# Nanobody side chains at the interface with a BrnT family toxin

The target was a bacterial BrnT family toxin: MATWDEAKRRRNIKDHGLDFAGCEAIWDNFTITREDIRHAYGEKRLVTFGILEGDAVVMVHTERRAGPHIISLRKAEKHEARYYFKVAKDYFK

The starting nanobody, numbered sequentially along its chain, was: QLQLVESGGGLVQAGGSMRLSCAASRNIENYFMGWHRQAPGKQRELVAKIWVDLFIYADSVKGRFTISRDNTKNTVYLQMNSLKVEDTAVYYCAAFQIKTDSTYWGQGTQVTVSS

Backbone model:
């Protein structure tokens, strides 16, 4: 279902300590997905905030016919986690 | 099937403290865990919920009650301080699973606050 560039997967592990393999679990929990308006052309980029293994994370991906194509995955910064949990709080209230 | 068993309820004087425990039959890491209560003649109401770093409290208990959990023991706690007679109710543990939109309930534990 999820796809990725293997070189990007290895770089993501090195740079962020997170593996794209298994990232589909992000959709087992509450997610917030936004279009990345910084994308200049062609393929739409999406930013998804969610939970993986108890941590708030930020995933950049594109929509493809077979499923999401993963570009990057990192832990959320403090202000991003705060945003995620604020939205989640209003949703689950 | 997830099973929840509450314990720690009983009789306490107003102004006192009590701690409730909820033991789950399996790992609760991915569940939205919570406490609800139902007083005689009233509808069941939310008391507190916990999920990851998210904490939600009913206004009536803010500053007096604290929800916490220990994932290694599959247990959720409700620390109740400065208890009031109006806190008298049956307290229910609940587990909500986002993936399946399913809610599981315990059988409840009675808390009685006397003046």
């Amino acid at each position: 279902m999820a796809t990725w560039d293997e070189a990007k997967r290895r770089r993501n592990i090195k740079d962020h300590g997170l593996d794209f393999a298994g990232c589909e679990a992000i959709w087992d929990n509450f997610t917030i997905t936004r279009e990345d308006i910084r994308h200049a052309y062609g393929e739409k980029r999406l930013v998804t905030f969610g939970i993986l293994e108890g941590d708030a994370v930020v995933m950049v991906h594109t929509e493809r016919r077979a499923g999401p194509h993963i570009i990057s995955l990192r832990k959320a910064e403090k202000h991003e986690a705060r945003y995620y949990f604020k939205v989640a709080k209003d949703y689950f209230k | 099937q997830l099973q929840l068993v509450e314990s720690g309820g009983g009789l306490v004087q107003a102004g006192g403290s009590m701690r409730l425990s909820c033991a789950a039959s399996r790992n609760i890491e991915n569940y939205f865990m919570g406490w609800h209560r139902q007083a005689p003649g009233k509808q069941r109401e939310l008391v507190a919920k916990i999920w990851v770093d998210l904490f939600i409290y009913a206004d009536s208990v803010k500053g007096r009650f604290t929800i916490s959990r220990d994932n290694t023991k599959n247990t959720v706690y409700l620390q109740m301080n400065s208890l009031k007679v109006e806190d008298t109710a049956v307290y229910y543990c609940a587990a909500f699973q986002i993936k399946t939109d399913s809610t599981y309930w315990g059988q409840g534990t009675q808390v009685t606050v006397s003046s």

All structures and binding effects here were computed from a model's assessment of the interface, not measured.

## CDR2 and the flanking loops

The first candidate combined Phe32Tyr and Leu54Tyr. In the starting design, the initial reference, Phe32 rested against target Phe92, and Leu54 against target Ala88 and Lys89. The predicted effect on binding was strongly detrimental. No reliable complex emerged; the larger side chains may have crowded the target helix, but neither was tested alone.

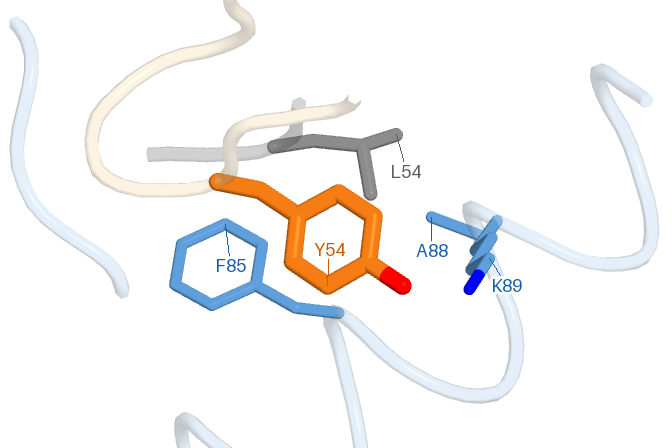
Leu54Tyr, with the old side chain in gray, the new one in orange, and target Phe85, Ala88 and Lys89 in blue. Here and below, any dashes link polar atoms that lie close in one sampled model; only those that persist from model to model count as bonds in the text.

Asp53Pro and Leu54Ile altered neighboring CDR2 residues that touched target Phe85 and target Ala88 and Lys89, respectively. The pair appeared to impair predicted binding severely. The nanobody's placement became uncertain, perhaps because proline and a beta-branched neighbor restricted the loop's shape.

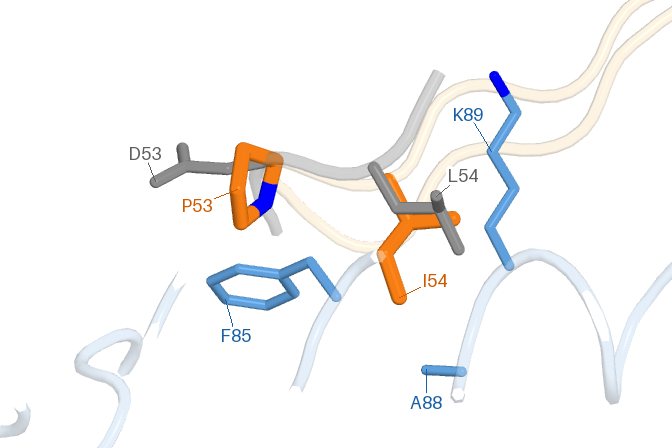
Asp53Pro and Leu54Ile beside target Phe85, Ala88 and Lys89.

Next came Trp51Gln with Lys99Gln. Trp51 lay against target Asn29, Phe30, Ile51 and Tyr84, while Lys99 in CDR3 formed a salt bridge with target Asp28. This variant's modelled binding fell far below the reference's. It had no dependable pose, and losing either the broad ring or the charge pair could have been responsible.

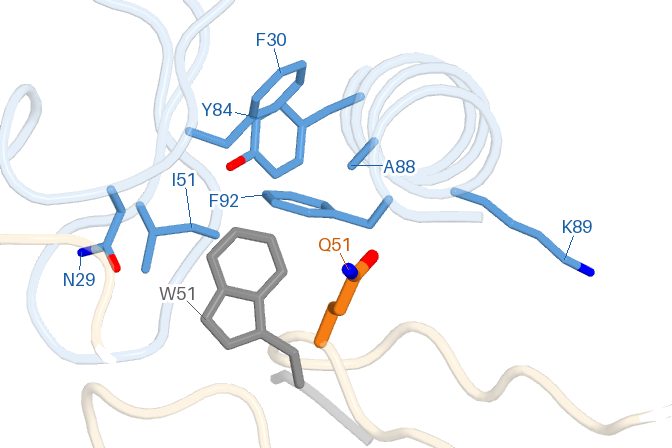
Trp51Gln, laid onto the reference pose, near target Asn29, Phe30, Ile51 and Tyr84.

Leu54Tyr, at the contact with target Ala88 and Lys89, was then paired with Phe96Ala, which removed a CDR3 ring that grazed target Phe92. The computed effect was highly unfavorable. New contacts could not be assigned. Both Tyr54 candidates had fared badly, which cast suspicion on tyrosine there without isolating it.

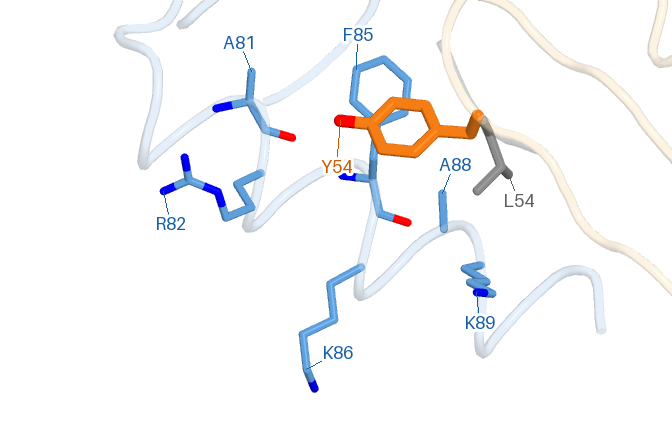
Leu54Tyr, superimposed on the reference pose, near target Phe85, Ala88 and Lys89.

## Around target Phe92 and Phe85

Phe32Ile alone replaced the CDR1 ring that met target Phe92. It appeared to impair predicted binding. The model could not place this variant with confidence. Isoleucine's particular shape may have fitted poorly, though one substitution could not establish what the position required.

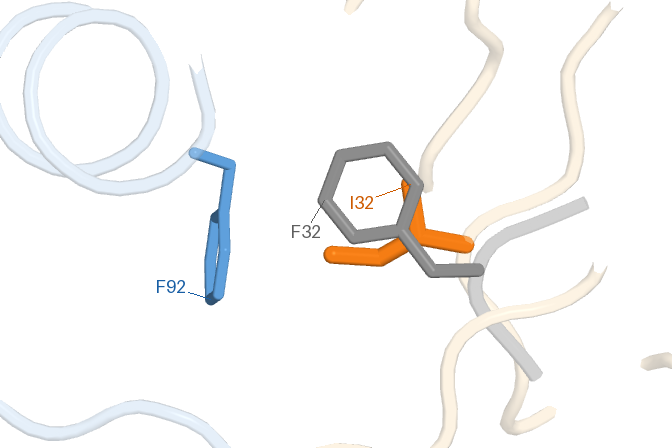
Phe32Ile next to target Phe92.

Lys49Phe and Phe55Gln both changed CDR2, where Lys49 hydrogen-bonded to the backbone of target Phe92 and Phe55 brushed target Lys89. In the prediction, the variant greatly underperformed the reference. Its geometry was unresolved, but a phenylalanine side chain cannot donate that hydrogen bond, a plausible part of the cost.

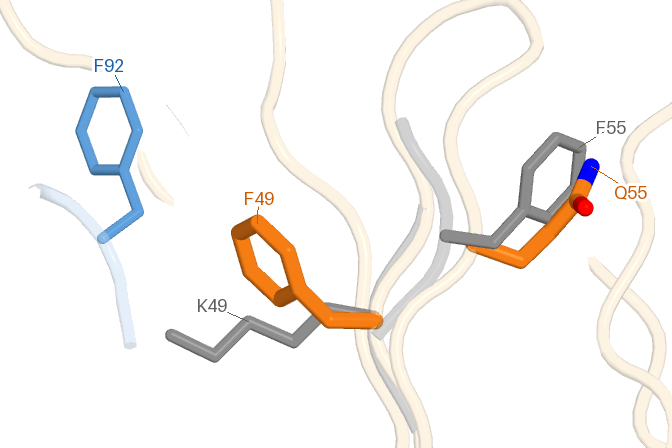
Lys49Phe and Phe55Gln, overlaid on the reference pose, with target Phe92.

Asp53Gln changed only the residue lying against target Phe85. Its predicted effect on binding was favorable, and this candidate became the reference. Gln53 kept the same contact, so the gain may have come from putting a neutral amide, which is easier to shield from water than a carboxylate, beside an aromatic ring.

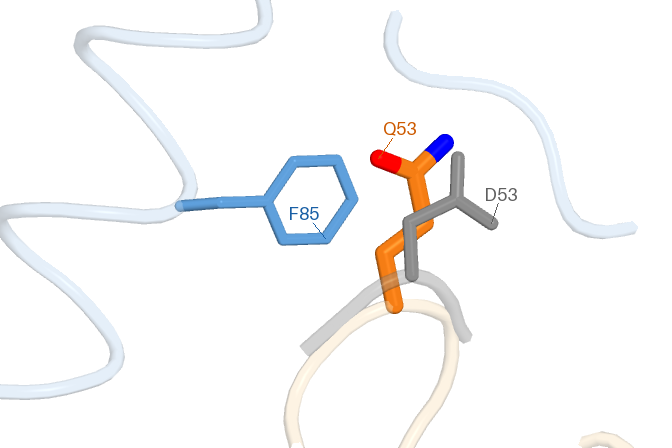
Asp53Gln beside target Phe85.

On that background, Trp51Ile was combined with Gln53Met. Trp51 now touched target Phe92 as well as Asn29, Phe30, Ile51 and Tyr84, and Gln53 met target Phe85. The changes appeared to weaken modelled binding sharply. No trustworthy pose remained. Isoleucine probably could not span the surface that tryptophan covered, although methionine may also have contributed.

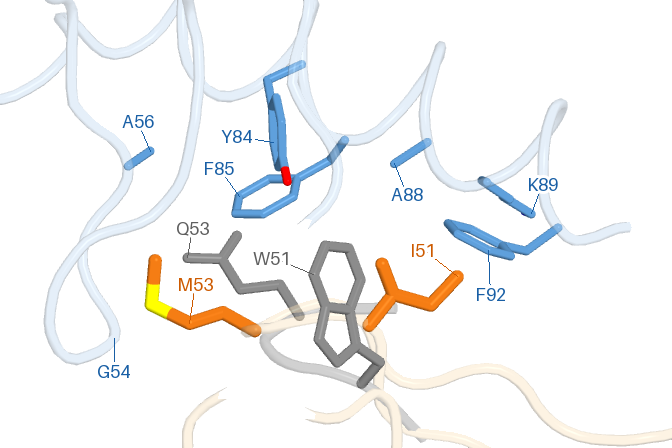
Trp51Ile and Gln53Met with target Tyr84, Phe85, Ala88 and Phe92.

Trp51Lys changed the same tryptophan alone, within its largely hydrophobic patch of target. The variant's predicted binding trailed the reference's by a wide margin. The complex was again uncertain, but this time the loss belonged to position 51. Together with the glutamine and isoleucine candidates, it suggested a need for a large, flat ring.

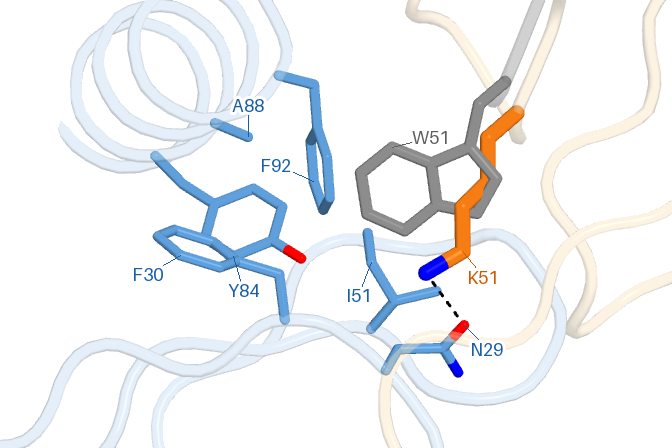
Trp51Lys among target Asn29, Phe30, Ile51, Tyr84 and Phe92.

## The target's loops and the adjoining helix

Lys49Leu and Ile98Thr replaced the hydrogen-bond donor to the target's Phe92 backbone and a CDR3 residue nestled against target Asn29 and Phe92. Their computed effect was strongly detrimental. With no reliable structure, the likely causes were a lost hydrogen bond, reduced nonpolar surface, or both.

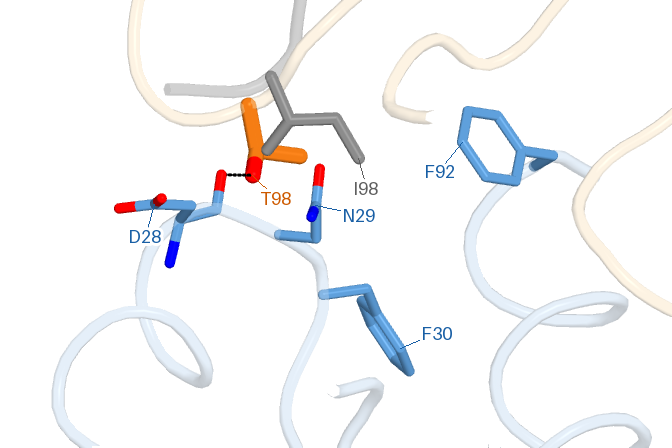
Ile98Thr near target Asp28, Asn29, Phe30 and Phe92.

Another candidate carried Glu29Arg and Ile98Lys. Binder Glu29 in CDR1 had only skimmed target Glu53 and Gly54, while Ile98 met target Asn29 and Phe92. The pair appeared to reduce predicted binding. Arg29 settled against target Glu53 and Gly54, and binder Leu54 reached target Phe92, but Lys98 kept only target Asn29. Losing the hydrophobic contact at position 98 may have outweighed those gains.

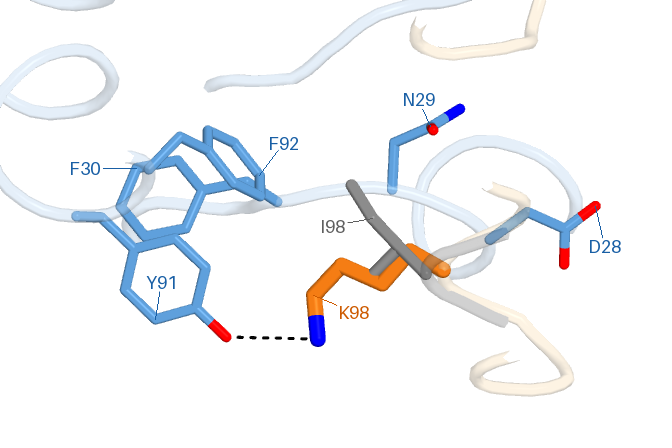
Ile98Lys with target Asp28, Asn29, Phe30, Tyr91 and Phe92.

Glu29Lys, at the same light contact with target Glu53 and Gly54, came with Val52Ser, at a residue seated against target Ile51 and Phe85. Modelled binding was far poorer than the reference's. No firm pose was found. A small polar serine would plausibly suit those nonpolar partners badly, though its effect was not separated from lysine's.

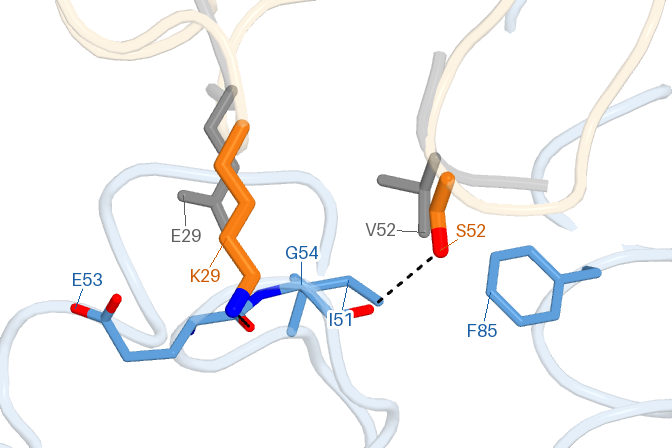
Glu29Lys and Val52Ser near target Ile51, Glu53, Gly54 and Phe85.

Asn30Asp and Phe55Pro changed binder residues in only marginal contact with target Asn29 and Lys89, respectively. The predicted effect was very unfavorable. The variant could not be placed reliably, and such light contacts did not explain the loss. Proline may have distorted CDR2, or the new aspartate may have been repelled by target Asp28.

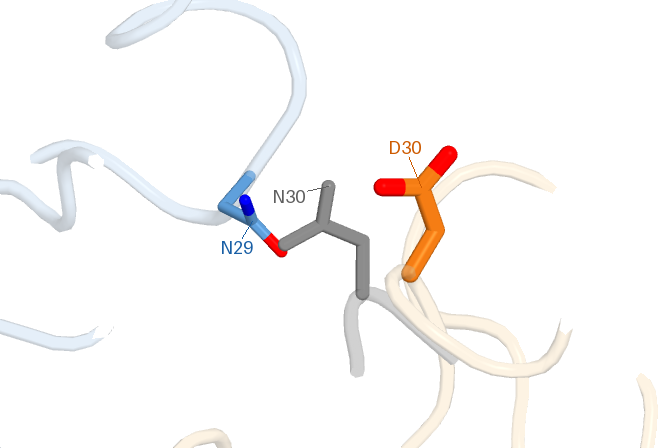
Asn30Asp beside target Asn29.

Lys49Leu was then joined by Val52Met, affecting the bond to the target's Phe92 backbone and the contact with target Ile51 and Phe85. Together they appeared to damage computed binding badly. The arrangement was uncertain. Methionine may have been too long, and every candidate lacking Lys49 had done poorly, though always with a second change.

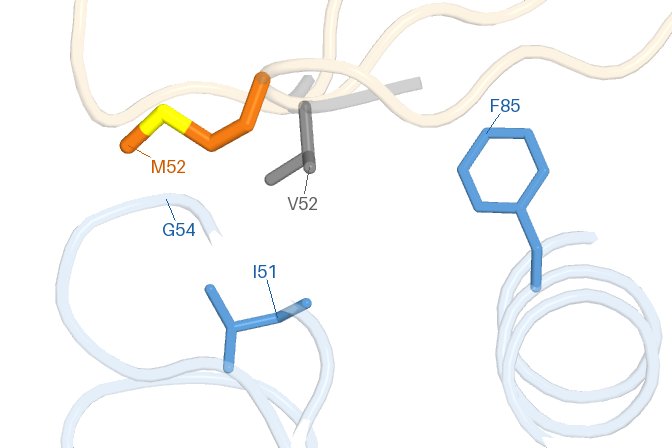
Val52Met near target Ile51, Gly54 and Phe85.

## The CDRs along the target's C-terminal helix

Phe32Val shrank the residue against target Phe92, and the accompanying Asp101Lys reversed a CDR3 charge that had no consistent target contact. This variant's predicted binding far outperformed the reference's, and both changes were carried forward. Val32 still met target Phe92, while Lys101 just reached target Tyr91. Binder Asn30 gained contact with target Asp28, and both Asn30 and Trp51 formed hydrogen bonds to target Asn29. Valine, smaller than isoleucine, phenylalanine or tyrosine, may have let the loops sit closer, but the charge reversal could also have driven the gain.

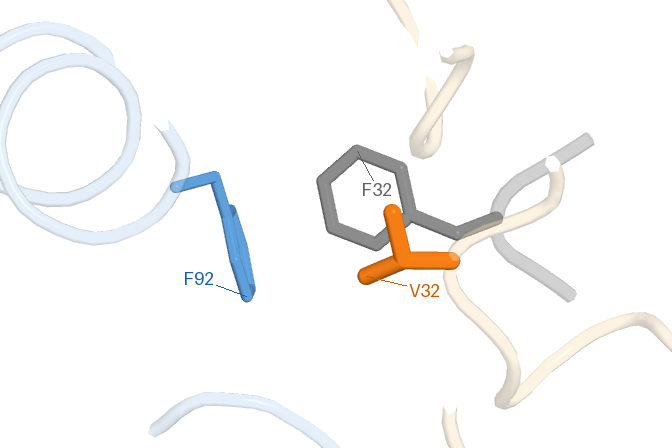
Phe32Val next to target Phe92.

Gln53Asn and Leu54Val each shortened a CDR2 side chain. In the new reference, Gln53 touched target Phe85, and Leu54 touched target Phe85, Ala88 and Lys89. The computed effect was favorable, making this the reference. Asn53 stayed on target Phe85, and Val54 retained Phe85 and Lys89 but left Ala88. The contacts did not explain the gain; compact side chains may simply have fitted the helix more easily.

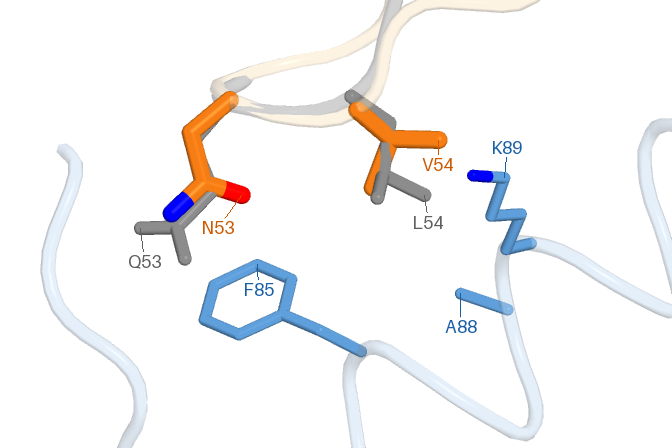
Gln53Asn and Leu54Val beside target Phe85, Ala88 and Lys89.

Ile98Leu moved a methyl branch in the residue touching target Asn29, Phe30 and Phe92. It appeared to impair predicted binding greatly. Leu98 lost target Phe30, binder Glu29 lost a backbone hydrogen bond to target Asn29, and binder Asn30 came away from target Asp28. Isoleucine's shape seemed to support the neighboring CDR1 contacts in a way that hydrophobicity alone could not.

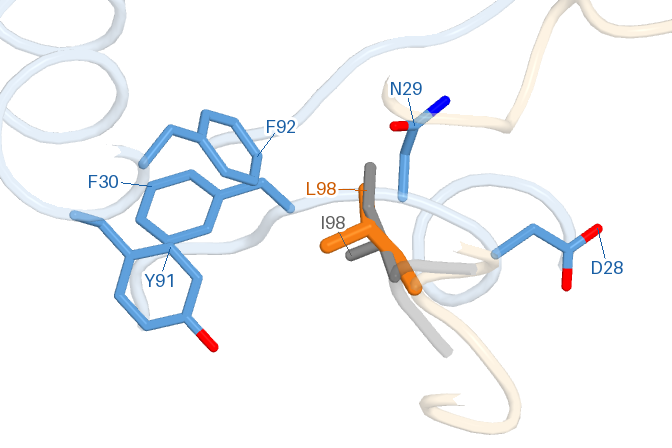
Ile98Leu among target Asp28, Asn29, Phe30, Tyr91 and Phe92.

## The whole interface

The best design carried Phe32Val, Asp53Asn, Leu54Val and Asp101Lys relative to the start. It had a confidently modelled interface and far better predicted binding than the starting nanobody.

Its sequence was: QLQLVESGGGLVQAGGSMRLSCAASRNIENYVMGWHRQAPGKQRELVAKIWVNVFIYADSVKGRFTISRDNTKNTVYLQMNSLKVEDTAVYYCAAFQIKTKSTYWGQGTQVTVSS

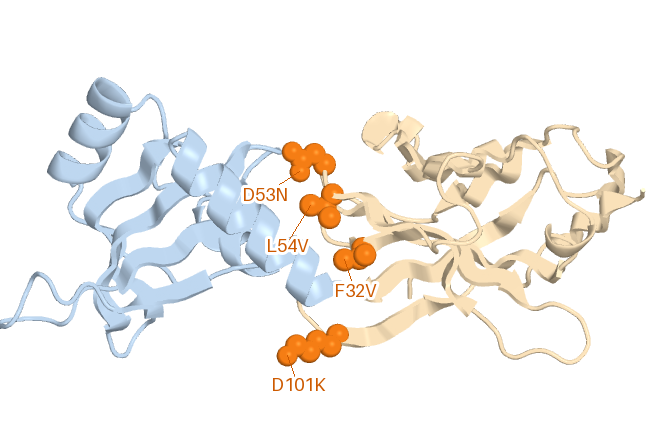
The final complex, with the target in pale blue, the binder in pale orange and side chains that differ from the start as orange spheres.

The predictions favored a binder built around Trp51, whose ring covered target Phe30, Tyr84, Phe85, Ala88 and Phe92, and Ile98, fitted against target Asn29, Phe30 and Phe92. Single changes supported both. Paired changes gave less direct support for keeping Val52 against target Ile51 and Phe85, Lys49 as donor to the target's Phe92 backbone, and Lys99 opposite target Asp28.

Around that core, they favored a neutral amide at binder position 53, valine at 54 alongside Asn53, and valine at 32 alongside Lys101. They argued against replacing Trp51 or Ile98, even with leucine at 98, and against isoleucine at 32. More tentatively, they disfavored tyrosine at 32 or 54 and proline in CDR2.